Student: The target is an RND efflux pump membrane fusion protein barrel-sandwich domain-containing protein from bacteria.

Target sequence: MLSAGPSLRADELLMAQAEAKAYRAAWLELQRRDEILGIAALSNDVRNSHDQIARLSGELIRAERFAKELAEQTKIVLDAAANWAGEPIPAKKAAARAEFESAKRALSELAKNNQPRSLARGLTDAQVVAVDRDQQALVLNLGRSQGAKEGMPFRILRGDKVLGTCRLLEVRELISAGLPEQLNDGVQIQVGDRVSVLAQK

Starting minibinder: SLKEILKEVYKVLREIRAGNKEAAKIELPRLGKAMKKGKLDEYEGYKVAFAALKMLDYLLENEDDVSEEELEEKFKKVMEEIEENS

The predicted pose of the binder on its target:
Amino acid sequence: MLSAGPSLRADELLMAQAEAKAYRAAWLELQRRDEILGIAALSNDVRNSHDQIARLSGELIRAERFAKELAEQTKIVLDAAANWAGEPIPAKKAAARAEFESAKRALSELAKNNQPRSLARGLTDAQVVAVDRDQQALVLNLGRSQGAKEGMPFRILRGDKVLGTCRLLEVRELISAGLPEQLNDGVQIQVGDRVSVLAQK
Amino acid sequence: SLKEILKEVYKVLREIRAGNKEAAKIELPRLGKAMKKGKLDEYEGYKVAFAALKMLDYLLENEDDVSEEELEEKFKKVMEEIEENS
């Protein structure tokens, strides 16, 4: 009988780390743009940028705390593994293995709760996480790891309403930057707007 | 540093493979000290957990059938994977 499969994949932890790095980069870029552009005079974009900085700052702090908790829980798992591996009495070894598996499961549960919420499941469900009002550039929470490529066109959505389209200019591992190509009259793209890939024409 | 922390993880894993509970228990406080001294950031915690989980899964899959040489080889592969994903 095969053992129960692992409830946590270690590559998921590396993906969560990469997402935390992506959020830090986006936060720093927004903060730098606010400082450089003197955005105090740009009322709506300043308010949206400050709200996004606050959200990203909170997620970064949470990720750092969870990363430290992961390290401490890992030490607990290693301790339980040592108890299991070093137990000479077969009946006690079976009990120690059960405790080790329980500790390993606890680490898995901690990592699941520590995983950043994914705002995207691929090219069809991504969101705008930052907007550069002066250049109308958009930062999206999808990147090369999700199949995004430079030049890909996306539809921009708010609820059920199509707001326009954009095209990616720069793609990083977990985030990308794009420019709107067509926007409906009077529309301003906001953080939280959704994007979905278009079939290329 | 992350490198120092991962060295201490490997020392604990080596004693776990050998079934040497007492030696493993001696190394665990050293790992804890290295973690505190390293002032872990968000990425280092994930990497430590990743390394430990991959190695423990390997030990579980091969129950008491891993040589010290095989353990070291697997750890090197895990370290390469960590660097590749950095």

All structures and binding effects here are predicted by computation, not measured.

What does L60->H, in the binder's third helix, do?

Tutor: Predicted affinity increases, and this mutant becomes the baseline. Histidine rests against target W84 and F100, as leucine does. Its polar ring may suit an aromatic patch bordered by charged residues, though the unchanged partners leave that uncertain.

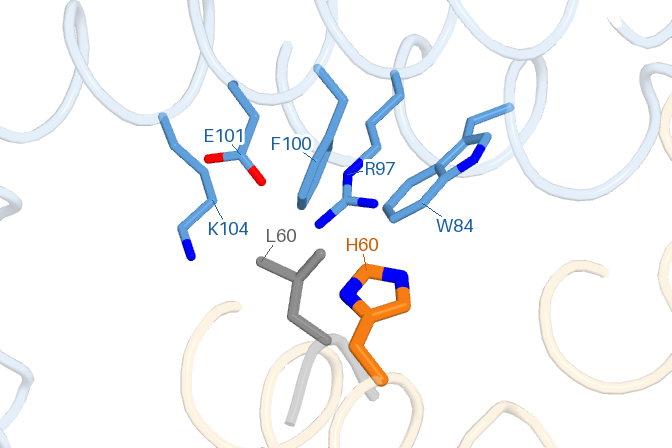
L60->H near target W84, R97, F100, E101 and K104, with the old side chain gray, the new one orange and target residues blue. Only one of the repeated predictions is pictured each time, with dashes for its possible hydrogen bonds; the text goes by what most predictions agree on, which may be fewer bonds.

Student: What about K25->L in helix 2?

Tutor: It is predicted to be harmful, so K25 stays. Lysine forms a salt bridge with target D79 and a hydrogen bond to target N83. Leucine can form neither and only grazes them.

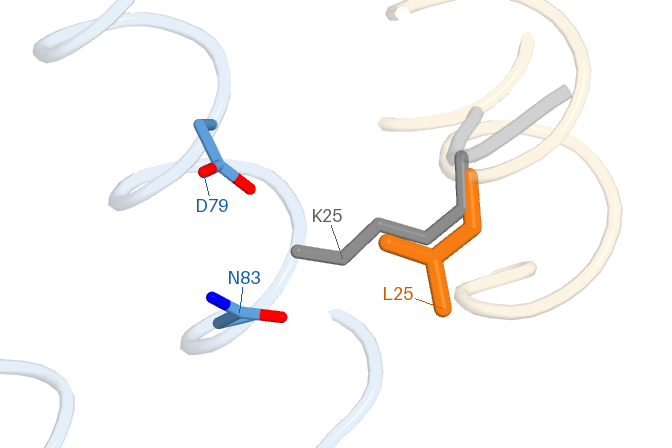
K25->L beside target D79 and N83.

Student: And Y43->F with V48->K, both in helix 3?

Tutor: Predicted affinity is much lower, and the pair is dropped. In the baseline, Y43 lies against target A20, K21 and R24, hydrogen-bonding to that lysine's backbone, while V48 just reaches target T74. The mutant cannot be placed reliably, so its contacts are unknown.

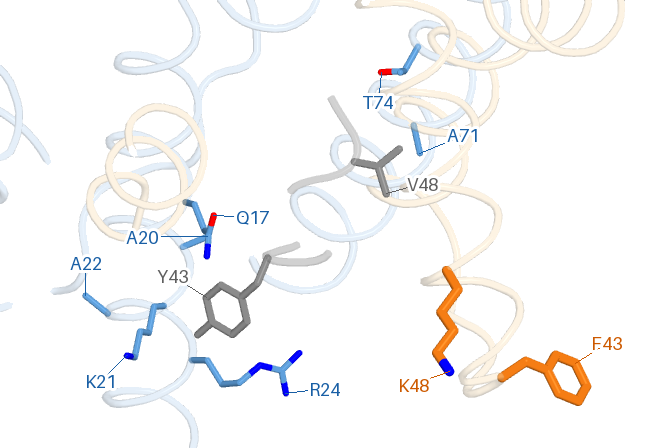
Y43->F and V48->K overlaid on the baseline pose, near target Q17, K21, R24, A71 and T74.

Student: How does Y43->F fare alone?

Tutor: It is predicted to be neutral and is not kept. Phenylalanine loses the hydrogen bond but preserves the packing and adds target Q17. The hydroxyl seems dispensable, which implicates V48->K in the previous mutant, perhaps because it partly buries a charge.

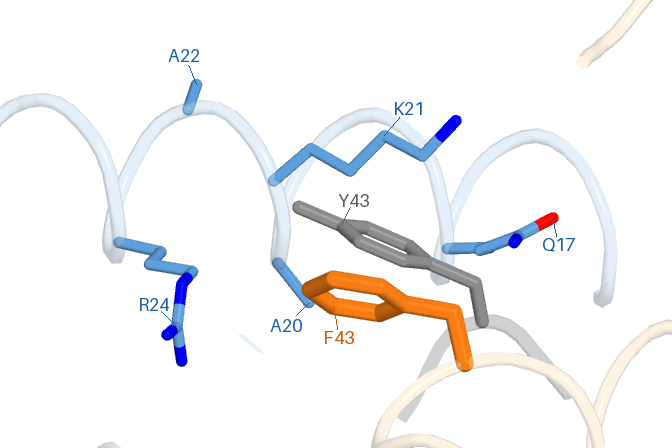
Y43->F among target Q17, A20, K21, A22 and R24.

Student: Suppose helix 3 takes L53->E and L56->R.

Tutor: The pair is expected to hurt badly, so both leucines remain. L53 touches target L107, and L56 sits against target L78, A81 and F100. The mutant has no dependable binding arrangement. Charges probably suit this hydrophobic surface poorly, but neither substitution can be blamed individually.

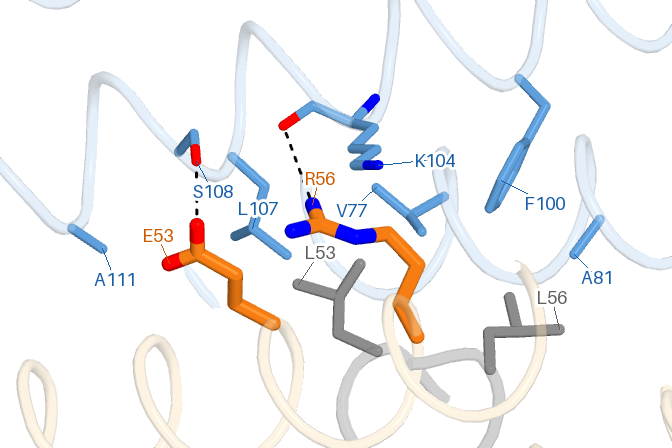
L53->E and L56->R near target V77, A81, F100, K104 and L107.

Student: What happens with L28->D in helix 2?

Tutor: Predicted affinity decreases sharply, and L28 is retained. Leucine leans on target D79, whereas aspartate makes no lasting contact, plausibly because the like charges repel. Binder K25 also loses its bonds to target D79 and N83, and binder K21 parts from N83.

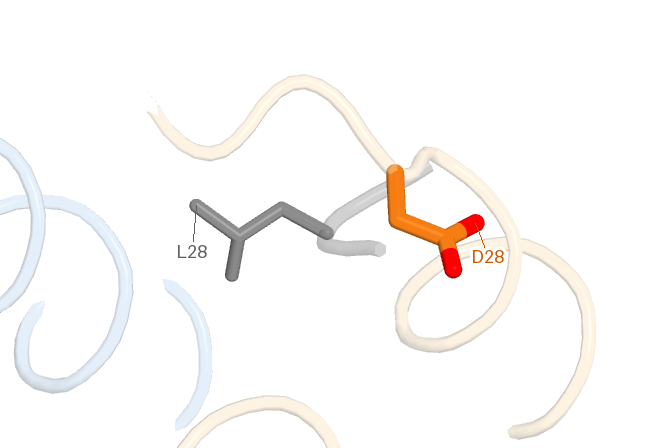
L28->D, with the old binder overlaid on the new pose and no target residue close enough to draw.

Student: And L31->I in the same helix?

Tutor: Predicted affinity is about the same, so the baseline stands. Either isomer meets target K75, and the contacts gained elsewhere bring no clear advantage.

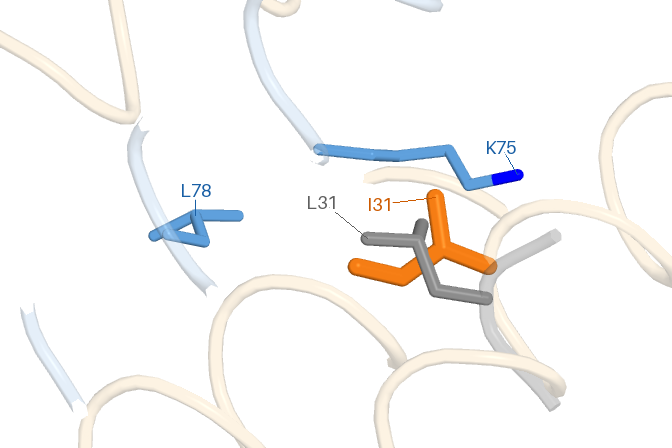
L31->I near target K75 and L78, with the old binder overlaid on the new pose.

Student: How about I16->V in helix 1 with D57->N in helix 3?

Tutor: Together they are predicted to be deleterious, and neither is adopted. The smaller valine still reaches target A81 and A82, while asparagine turns the salt bridge with target K104 into a hydrogen bond. Losing the charge pair may be the cost, although the two substitutions are not separated.

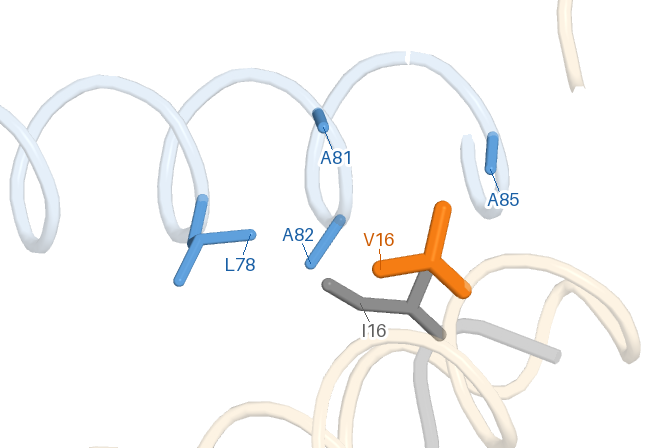
I16->V facing target L78, A81, A82 and A85.

Student: What do M35->I in helix 2 and Y43->L in helix 3 do?

Tutor: Predicted affinity is higher, and both enter the baseline. I35 keeps methionine's contacts with target A71 and K75 and adds E72. L43 trades tyrosine's partners for target Q17. Meanwhile, the backbones of binder K36 and G38 hydrogen-bond to target K68, and binder V48 meets target A71. The pair may seat the binder more snugly along this target helix.

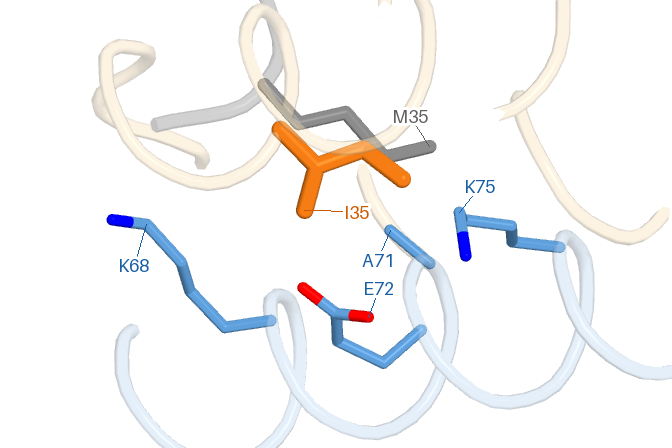
M35->I beside target K68, A71, E72 and K75.

Student: And G38->P in helix 2 with Y46->I in helix 3?

Tutor: That is expected to hurt, so it is set aside. Proline, which restricts the backbone, loses glycine's hydrogen bond to target K68, and the bond from binder K36 goes too. Y46 contacts target F66, L70 and A111, hydrogen-bonding to N114 and the A111 backbone. Isoleucine has no hydroxyl and lies against target A16, Q17 and L70. Either substitution could be responsible.

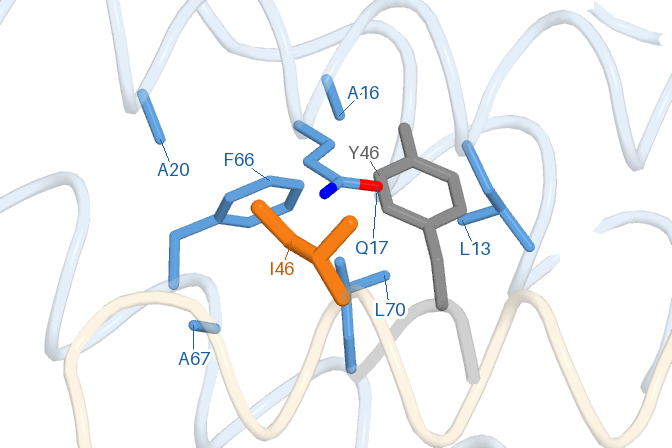
Y46->I among target A16, Q17, F66 and L70.

Student: What does L31->Y do in helix 2?

Tutor: It is predicted to be strongly deleterious, and leucine stays. The contact with target K75 disappears, tyrosine finds no stable partner, and the binder docks differently. Since isoleucine is tolerated here, the ring may simply be too bulky.

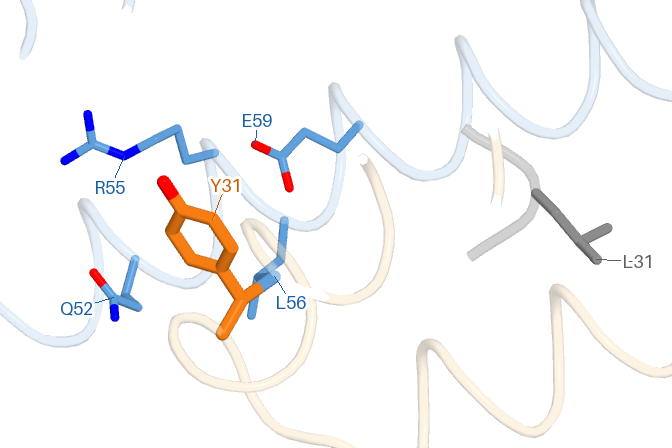
L31->Y near target Q52, R55, L56 and E59, with the old binder overlaid on the new pose.

Student: What about E42->D with L43->I in helix 3?

Tutor: Predicted affinity decreases, so the baseline is unchanged. E42 reaches target A63 and F66, but the shorter aspartate holds on to nothing. Position 43 leaves target Q17 and only brushes E64 and A67. The binder also sits differently, making the cause hard to assign.

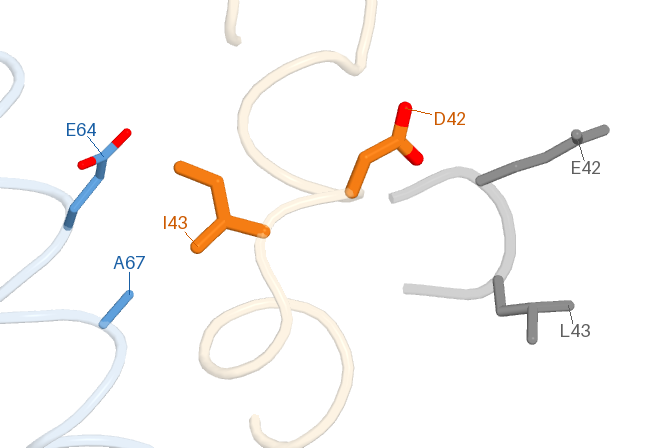
E42->D and L43->I near target E64 and A67, with the old binder overlaid on the new pose.

Student: And L31->K in helix 2 with H60->W in helix 3?

Tutor: This mutant is predicted to be very harmful and is discarded. In the baseline, L31 meets target K75, and H60 meets target W84 and F100, but no trustworthy complex emerges for the mutant. Lysine might be repelled by K75, or tryptophan might crowd the aromatic patch.

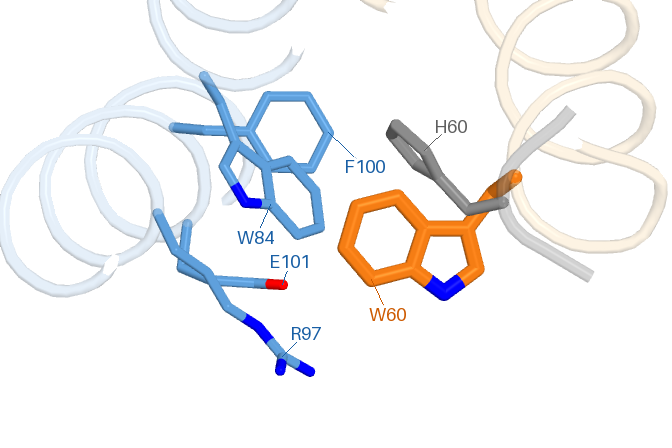
H60->W overlaid on the baseline pose, near target W84, R97, F100 and E101.

Student: How does F50->H in helix 3 fare?

Tutor: It is predicted to be harmless, but offers no gain and is not kept. Phenylalanine touches target A10, while histidine only skims target A10, L13 and Q17. That packing apparently contributes little.

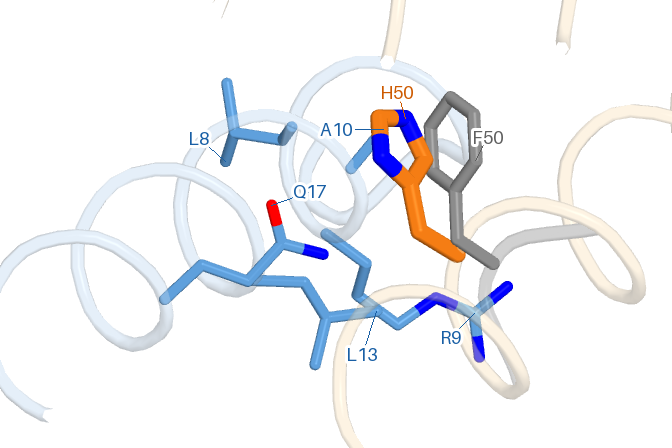
F50->H near target L8, R9, A10, L13 and Q17.

Student: What about E42->L and A52->L, also in helix 3?

Tutor: The pair is predicted to be beneficial and joins the baseline. L42 keeps glutamate's contacts with target A63 and F66 and adds R62. Where alanine touches target L78, L52 also reaches T74 and L107. The binder shifts: its L31 moves from target K75 to T74, its I35 gains target L70, and its V9 and L13 leave target L78. Fuller hydrophobic packing is a likely explanation, with each substitution's share unknown.

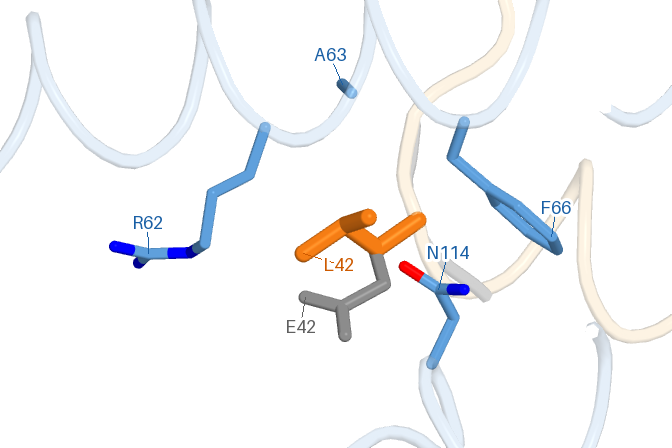
E42->L near target R62, A63, F66 and N114, with the old binder overlaid on the new pose.

Student: Which design is best overall?

Tutor: That mutant, whose predicted affinity is far higher than the starting design's. It carries M35->I, E42->L, Y43->L, A52->L and L60->H, and its interface is modelled with confidence.

Final sequence: SLKEILKEVYKVLREIRAGNKEAAKIELPRLGKAIKKGKLDLLEGYKVAFALLKMLDYLHENEDDVSEEELEEKFKKVMEEIEENS

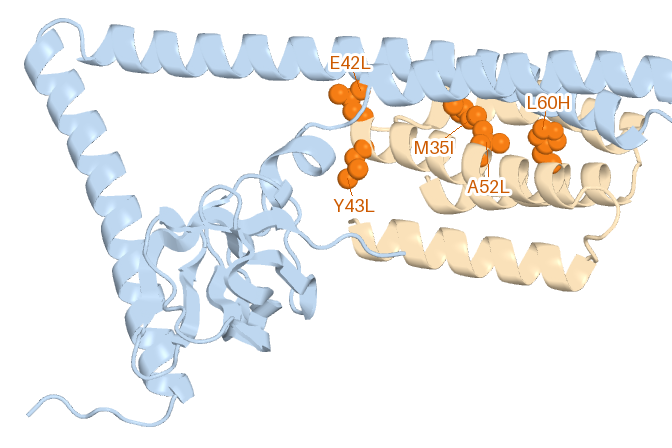
The final complex, with the target pale blue, the binder pale orange and side chains that differ from the start as orange spheres.

Student: So what does this target want from a binder?

Tutor: The predictions favor aliphatic side chains along the target's helical face. Binder L28, L31, I35, V48, L52, L53 and L56 cover a strip that includes target L70, T74, V77, L78, F100 and L107, and binder I16 extends the coverage to target A81 and A82. At one end, binder L42 meets target F66, while binder L43 and Y46 meet target P116 and L119.

Around that core, they favor matched polar groups: lysine at binder position 25 for target D79 and N83, aspartate at 57 for target K104, and histidine at 60, which lies against target W84 and F100 and, in the final model, hydrogen-bonds to R97 and K104. They argue against adding charges to the hydrophobic strip, placing an acid opposite target D79, giving up the salt bridges of binder K25 and D57, or putting a bulky ring at binder position 31.